Designing a nanobody against a DUF6314 protein

A phenylalanine on one of the target's strands is the landmark of this site, with framework and CDR2 side chains of the starting nanobody modelled against it. The target is a DUF6314 domain-containing protein from Aliiroseovarius, possibly just one domain of it. The structures here are predicted, and the binding verdicts are computed from their interfaces, with nothing measured.

Target sequence: MRLADFLGEWQIEREVAEETGAVHRLSGAAVFSAEPGGLLYREEGQLVTENGASFAASRVYHWCGLGDGRVKVLFADGRDFHMIDLTVAQPEDLHWCDPDQYRVSFDFSLWPTWQSVWNVSGPRKGYRMVTRYRR

Starting nanobody: QVQLQESGGGLVQPGGSLRLSCAASGSDDSTDSVGWYRQAPGKQREPVAISDFLYREAYAEPVKGRFTISRDNAQNKVYLQMNSLKPEDTAVYYCWLKASYDDLKSWGQGTQVTVSS

Predicted complex (target, then binder):
């Protein structure tokens, strides 16, 4: 995969399954647009929580190309978040936020359908978040 | 357990602004989810805004574009900036914290916001 392959609009579907059994869902769109050094990722959608409450939800990240097939993903304020190795079909990374572990994996093997999976674990929390992208 | 204390409420005219603050104490963990709920007289408590690691910002439709949630993790504080206030925003506002794996949610005592001409 190349970073430029992500450009444009994607439909997204997300499920968050907490260890407690609670499930939250989001549907919406993600848009990658060009910016200096890479792509701006903007996601917007409707989040429905376990109790049926509905929210307009958004996220913003910067996807910065490193020139070697790797992407550094930054939070909107520029802090480092995680990495994606676009040279492999199923890259993984770990974001450590003591005492919690945030593990991400991607699957590009069925491009242009792709997904991200976050597995979050710690002494007092646990959930799995799956986001599926299509266009 | 975690103790939550809201502040910043008051009486304001329509179109005005208020900033609510929530201080959390008694927690020694980072939290993934913080938020604000409100309850108007004779109504059920309803969601206003959520912030967490994964969603960053989520807003109920009636407040989208007018309210902004933010956090200061170093000081264990959560804020709700409320702009363009309307009479229907009159309610007791509660901050909310998911701090336990046993599904127990913590609520503060609430802070009254009254929007009246």
């Amino acid at each position: 995969m190349r970073l430029a392959d992500f450009l444009g609009e994607w439909q997204i579907e997300r499920e968050v399954a907490e260890e407690t059994g609670a499930v939250h869902r989001l549907s919406g769109a993600a848009v990658f647009s060009a910016e200096p050094g890479g792509l701006l990722y903007r996601e917007e959608g409707q989040l429905v929580t376990e109790n049926g409450a509905s929210f307009a939800a958004s996220r913003v990240y910067h996807w910065c190309g490193l020139g070697d097939g790797r992407v550094k993903v930054l939070f909107a304020d520029g802090r480092d978040f995680h990495m994606i190795d676009l040279t492999v079909a199923q890259p993984e990374d770990l974001h450590w936020c003591d005492p919690d572990q945030y593990r991400v994996s991607f699957d590009f093997s069925l491009w242009p359908t792709w997904q991200s999976v976050w597995n979050v674990s710690g002494p007092r929390k646990g959930y799995r978040m799956v986001t599926r992208y299509r266009r | 357990q975690v103790q939550l204390q809201e502040s910043g409420g008051g009486l304001v005219q329509p179109g005005g602004s208020l900033r609510l603050s929530c201080a959390a104490s008694g927690s020694d963990d980072s939290t993934d989810s913080v938020g604000w709920y409100r309850q108007a007289p004779g109504k059920q408590r309803e969601p206003v805004a959520i912030s967490d690691f994964l969603y960053r910002e989520a807003y109920a439709e009636p407040v989208k574009g007018r309210f902004t949630i933010s956090r200061d993790n170093a000081q264990n504080k959560v804020y709700l900036q409320m702009n363009s206030l309307k009479p229907e925003d009159t309610a007791v506002y509660y901050c909310w914290l998911k701090a336990s794996y046993d599904d127990l949610k913590s609520w503060g005592q609430g802070t009254q916001v009254t929007v009246s001409s």

Numbering runs sequentially along each chain. All edits are in the binder, and each design is compared with the parent sequence, meaning the best so far.

Problem: Binder Leu54 packs against target Tyr127 and Met129, and binder Tyr59 forms a backbone hydrogen bond with target Ala56. How does Leu54Asn with Tyr59Phe compare with the parent sequence?

Solution: Its predicted affinity falls short, and no reliable pose emerges. Phenylalanine can make the same backbone bond, so losing leucine's hydrophobic packing seems the likelier cause, though neither edit is isolated.

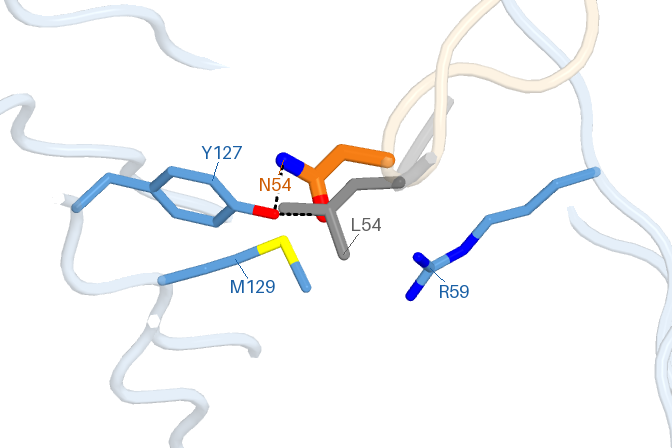
Leu54Asn with target Arg59, Tyr127 and Met129, showing the old side chain in gray, the new in orange and target residues in blue. Dashes in these pictures mark polar contacts in a single prediction; a bond that most other predictions lack is treated as absent in the text.

Problem: Ala58, in CDR2, rests on target Phe55 and Ala57. Does binding drop with Ala58Asn?

Solution: Yes, predicted binding drops, and the placement becomes uncertain. A polar amide probably suits this nonpolar patch poorly.

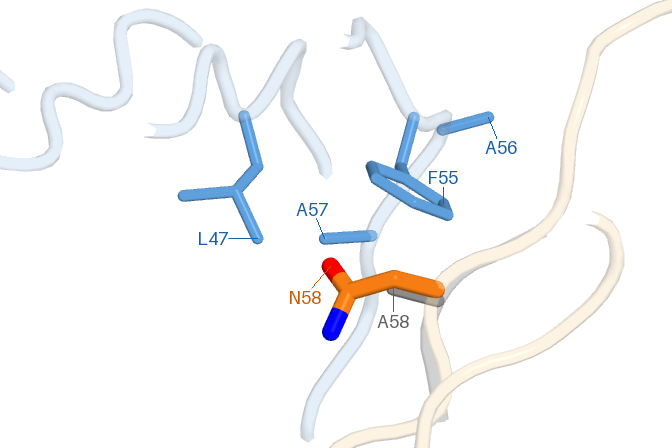
Ala58Asn, overlaid on the earlier pose, with target Leu47, Phe55, Ala56 and Ala57.

Problem: Asp29, in CDR1, lies against target Arg124. Does Asp29Ser retain, exceed or fall short of the parent's binding?

Solution: It retains about the same predicted binding. Serine only grazes target Pro99 and Arg124, suggesting that the aspartate contributes little. The parent stays.

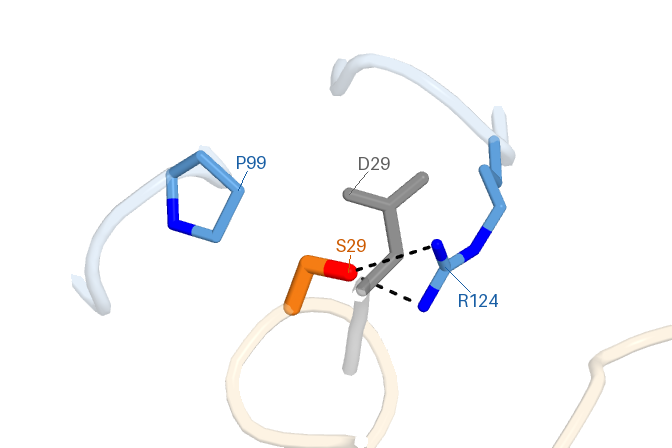
Asp29Ser with target Pro99 and Arg124.

Problem: CDR2's Tyr55 packs against target Leu47, while CDR3's Asp102 has no consistent contact. How does Tyr55Leu with Asp102Thr compare?

Solution: It outperforms the parent in the prediction, and both edits carry forward. Leu55 meets target Arg14 and Met129, and Thr102 brushes target Ala22, His24 and Thr49. Better nonpolar fit or the removal of a charge could be responsible.

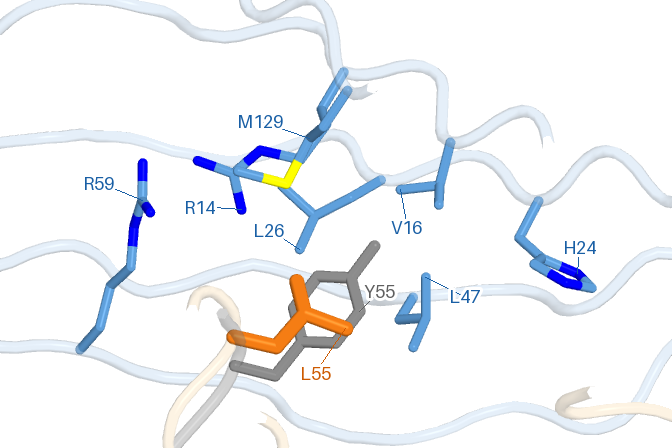
Tyr55Leu with target Arg14, Val16, Leu47 and Met129.

Problem: Binder Tyr59 bonds to the backbone of target Ala56, and binder Thr102 skims target Ala22, His24 and Thr49. Does Tyr59Lys with Thr102Gln weaken binding?

Solution: Yes, computed binding weakens, with no dependable pose. The tyrosine ring may help support the backbone pairing, but the glutamine could equally be at fault.

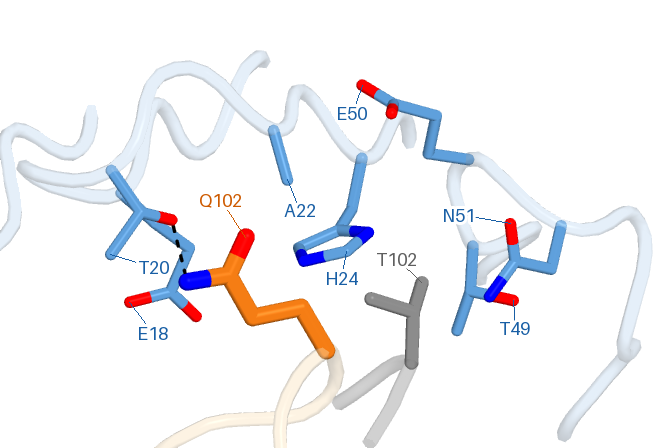
Thr102Gln with target Ala22, His24 and Thr49.

Problem: Binder Leu55 touches target Arg14 and Met129, and binder Tyr59 pairs with target Ala56. Does Leu55Asn with Tyr59Phe keep the parent's binding?

Solution: It falls far short in the prediction and cannot be placed confidently. Asparagine plausibly sacrifices hydrophobic packing, although Tyr59Phe now appears in two losing designs and may share the blame.

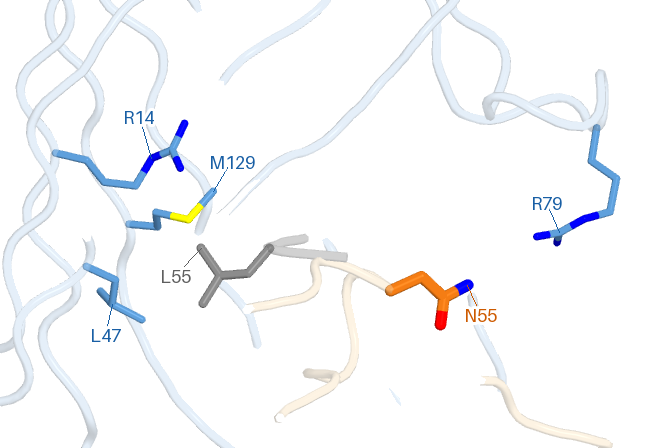
Leu55Asn, overlaid on the earlier pose, with target Arg14, Leu47 and Met129.

Problem: CDR1's Asp32 hydrogen-bonds to target Tyr102 and forms a salt bridge with target Lys125, close to the like-charged target Asp100. Binder Ala58 rests on target Phe55 and Ala57. How does Asp32Glu with Ala58Phe compare?

Solution: Its expected affinity is far lower, and the pose is unresolved. The longer acid may overshoot its partners, or the rigid ring may crowd its patch.

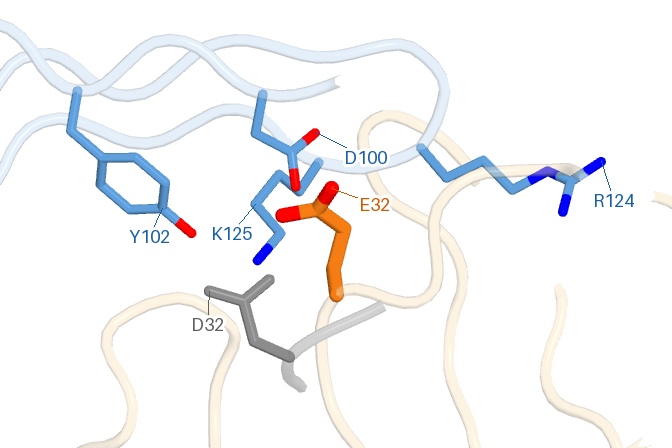
Asp32Glu, overlaid on the earlier pose, with target Asp100, Tyr102 and Lys125.

Problem: Binder Asp32 engages target Tyr102 and Lys125, and CDR3's Ser100 hydrogen-bonds to target Glu18. Does binding drop with Asp32Phe and Ser100Lys?

Solution: Yes, predicted binding drops sharply, leaving no trustworthy pose. Phenylalanine cannot reproduce the aspartate's polar bonds, and lysine may be too long to replace serine, despite the nearby acid.

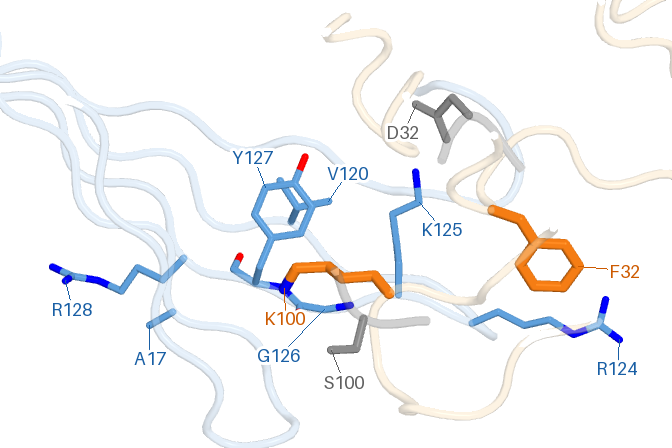
Asp32Phe and Ser100Lys, overlaid on the earlier pose, with target Arg124, Lys125 and Tyr127.

Problem: In this parent, binder Asp29 forms a salt bridge with target Arg124, and binder Thr102 lightly touches target Ala22, His24 and Thr49. Does Asp29Lys with Thr102Arg retain, exceed or fall short of its binding?

Solution: It falls short in the computation, without a settled pose. Added positive charge near target Arg124 and Lys125 may be unwelcome, though the edits cannot be separated.

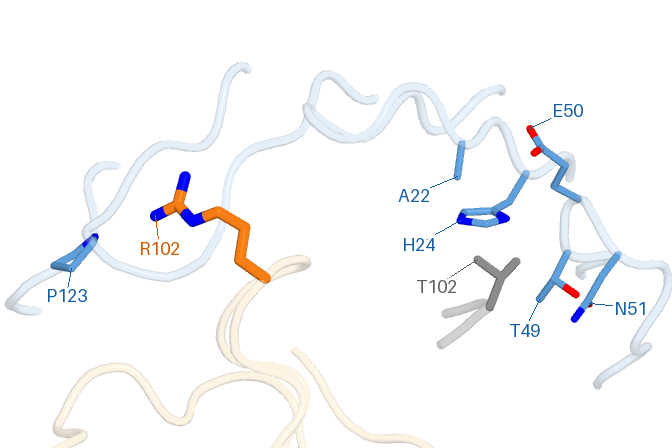
Thr102Arg, overlaid on the earlier pose, with target Ala22, His24 and Thr49.

Problem: In CDR2, Asp52 hydrogen-bonds to target Tyr127, and Phe53 nestles among target Phe75, Phe81, His95, Cys97 and Tyr102. How does Asp52Phe with Phe53Lys compare?

Solution: Predicted affinity is far below the parent's, and no convincing pose is found. The pair removes a hydrogen-bonding group and offers a charge to a largely aromatic pocket, and either could be costly.

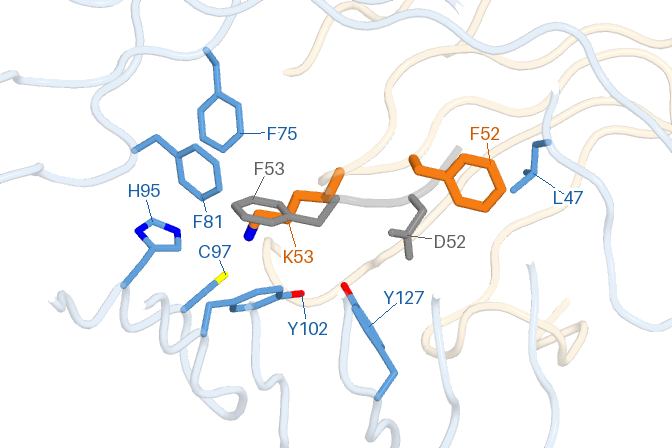
Asp52Phe and Phe53Lys with target Phe75, Phe81, Tyr102 and Tyr127.

Problem: CDR1's Thr31 has no lasting contact. CDR2's Arg56 lies against target Arg59 and near target Arg79. Does Thr31Asn with Arg56Gly weaken binding?

Solution: No, predicted binding climbs, and this becomes the parent sequence. Asn31 packs against target Cys97, hydrogen-bonds to target Asp100 and makes a backbone hydrogen bond with target Lys125. Gly56 just brushes target Ser58 and Arg59, and binder Leu54 gains target Phe81. New polar bonds and relief from charge repulsion may both contribute.

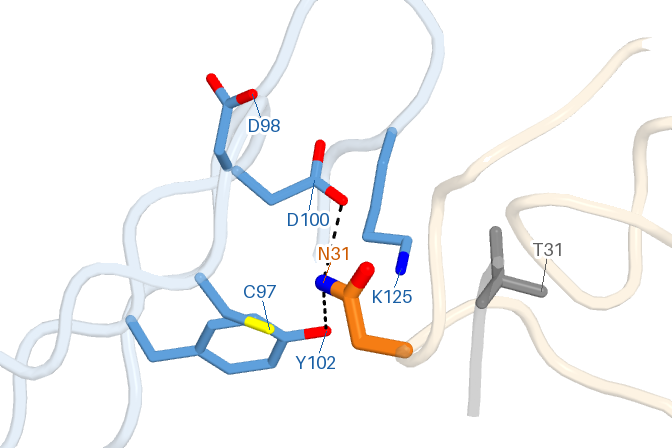
Thr31Asn, with the old binder overlaid on the new pose, beside target Cys97, Asp100 and Lys125.

Problem: Binder Phe53 now contacts target Phe75, Phe81, His95 and Tyr102. Does Phe53Ile retain, exceed or fall short of the parent's binding?

Solution: It exceeds it in the prediction and is carried forward. Isoleucine keeps target Phe75 and Tyr102 and trades Phe81 and His95 for Cys97. The pocket apparently needs no ring, and a compact, branched hydrophobe may fit more comfortably.

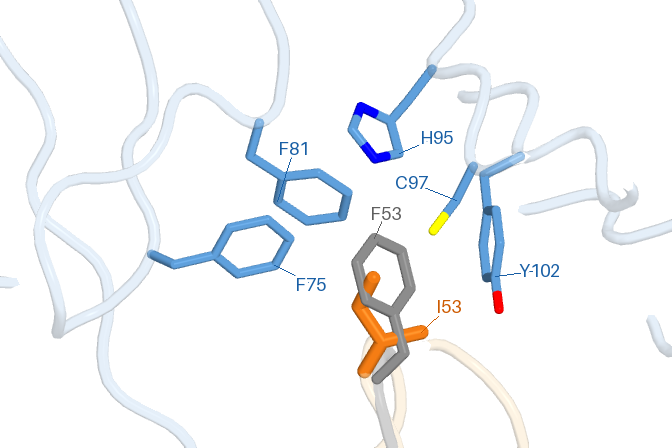
Phe53Ile with target Phe75, Phe81, His95, Cys97 and Tyr102.

Problem: Binder Leu55 now sits against target Val16 and Tyr127, and CDR3's Tyr101 against target His24 and Leu47. How does Leu55Met with Tyr101Ser compare?

Solution: Its computed affinity matches the parent's closely, so the parent stays. Methionine keeps leucine's partners, while serine makes no regular contact. The tyrosine's packing seems dispensable, unless methionine offsets its loss.

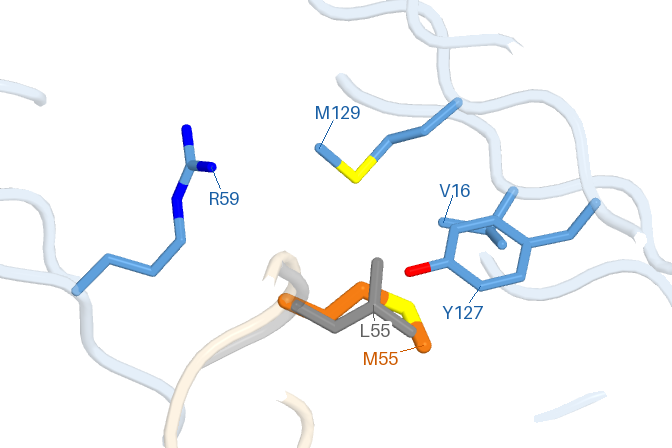
Leu55Met with target Val16, Tyr127 and Met129.

Problem: Binder Gly56 grazes target Ser58 and Arg59, and binder Thr102 now hydrogen-bonds to target Glu18. Does binding drop with Gly56Thr and Thr102Lys?

Solution: Yes, predicted binding drops steeply. Thr56 packs against target Arg59, while Lys102 loses the hydrogen bond and hovers by target Glu19, Arg124 and Lys125. Binder Leu55 loses target Tyr127, and binder Tyr101 loses target Leu47. Charge repulsion, or the loss of glycine's flexibility, may unsettle the fit.

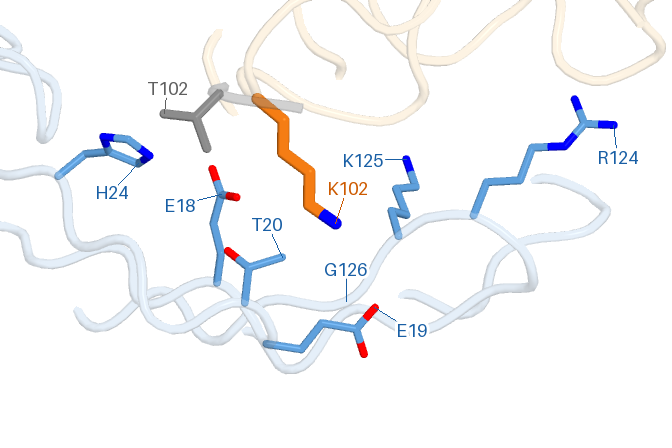
Thr102Lys with target Glu18, Glu19, Arg124 and Lys125.

Problem: Binder Asp29 touches target Pro99 and forms a salt bridge with target Arg124. Does Asp29Arg keep the parent's binding?

Solution: It keeps roughly the same expected binding and is not adopted. Arginine scarcely reaches target Arg124, while binder Asp28 gains a backbone hydrogen bond to it. The salt bridge looks expendable, which hints that Thr102Arg mattered more than Asp29Lys in their earlier pairing.

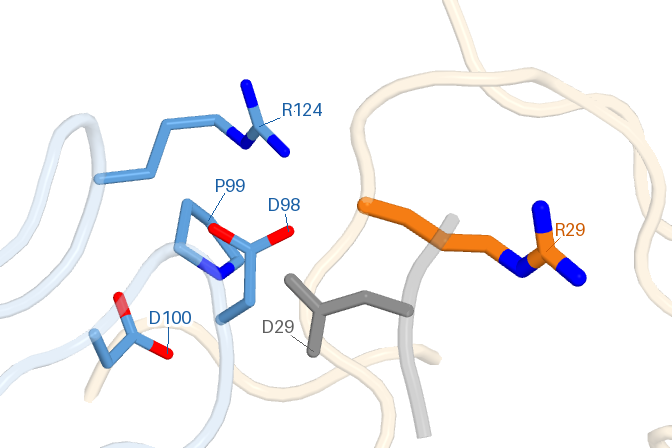
Asp29Arg with target Pro99, Asp100 and Arg124.

Problem: Binder Leu54 makes backbone hydrogen bonds with target Arg59 and Tyr61 and packs among target Phe81, Tyr102, Trp118, Tyr127 and Met129. CDR3's Lys105 brushes target Arg124. How does Leu54Phe with Lys105Ser compare?

Solution: It falls short in predicted affinity. Phe54 reaches target Val120 but loses Phe81 and both backbone bonds, and Ser105 has no stable contact. Binder Ile53 picks up target Tyr61 and Phe81, suggesting that the larger ring shifts the loop, though the serine's role is not isolated.

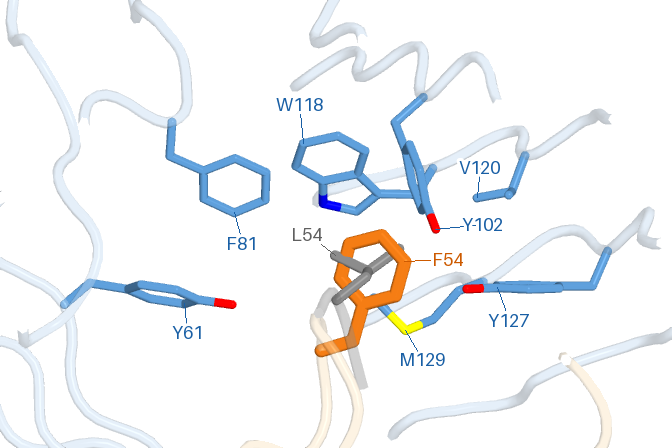
Leu54Phe with target Tyr102, Trp118, Val120, Tyr127 and Met129.

Problem: Binder Asp32 sits near the like-charged target Asp100, and binder Asp52 hydrogen-bonds to target Tyr127. Does Asp32Ser with Asp52Thr weaken binding?

Solution: Yes, computed binding weakens. Neither replacement holds a contact, and binder Leu55 loses target Tyr127. Any relief from repulsion is apparently outweighed, perhaps by the lost hydrogen bond.

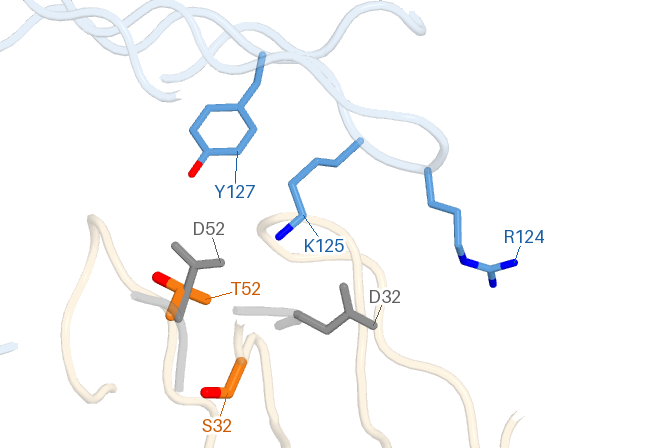
Asp32Ser and Asp52Thr with target Arg124, Lys125 and Tyr127.

Problem: Binder Glu57 pairs backbone to backbone with target Ser58, and binder Ala58 rests on target Phe55 and Ala57. Does Glu57Leu with Ala58Leu retain, exceed or fall short of the parent's binding?

Solution: It exceeds it in the prediction, and both edits are kept. Leu57 preserves the backbone bond, and Leu58 adds target Leu47 to alanine's partners, although binder Tyr101 loses that residue and binder Leu55 loses target Tyr127. Leucine may fill the patch better than alanine and more adaptably than phenylalanine, but removing glutamate's charge could also help.

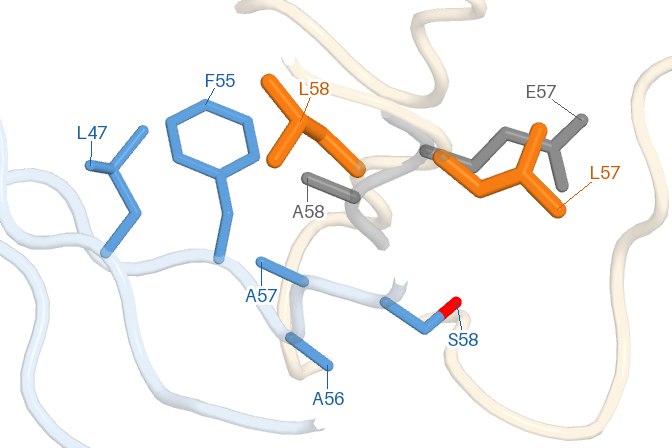
Glu57Leu and Ala58Leu with target Leu47, Phe55, Ala57 and Ser58.

This design is the best overall, with predicted binding far better than the start and a confidently modelled interface. It carries Thr31Asn, Phe53Ile, Tyr55Leu, Arg56Gly, Glu57Leu, Ala58Leu and Asp102Thr.

Final sequence: QVQLQESGGGLVQPGGSLRLSCAASGSDDSNDSVGWYRQAPGKQREPVAISDILLGLLYAEPVKGRFTISRDNAQNKVYLQMNSLKPEDTAVYYCWLKASYTDLKSWGQGTQVTVSS

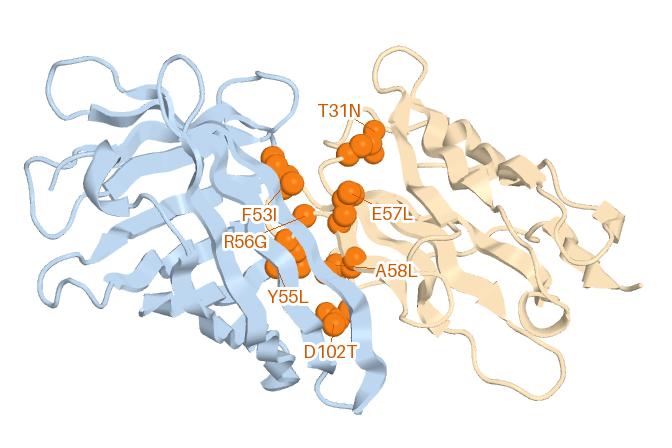
The final complex, with the target in pale blue, the binder in pale orange and side chains that differ from the start as orange spheres.

The predictions favor an interface carried by aliphatic side chains in CDR2. Binder Ile53 fits against target Phe75, Cys97 and Tyr102, binder Leu54 against target Tyr102, Trp118, Tyr127 and Met129, and binder Leu58 against target Leu47, Phe55 and Ala57. Binder positions 57 and 59 pair their backbones with target Ser58 and Ala56, while framework Pro47 and Ala60 help cover target Phe55.

They also favor keeping binder Asp32, which meets target Tyr102 and Lys125, along with Asp52 and Tyr59. Leucine or methionine suits binder position 55, and Asn31 with Gly56 helps as a pair, although Asn31's contacts do not stand out in the final model. Binder position 29 is tolerant.

With the caution that most edits come in pairs, the predictions argue against asparagine at binder positions 54, 55 and 58, phenylalanine at 54 and 58, lysine at 53, and long polar or basic side chains at 102.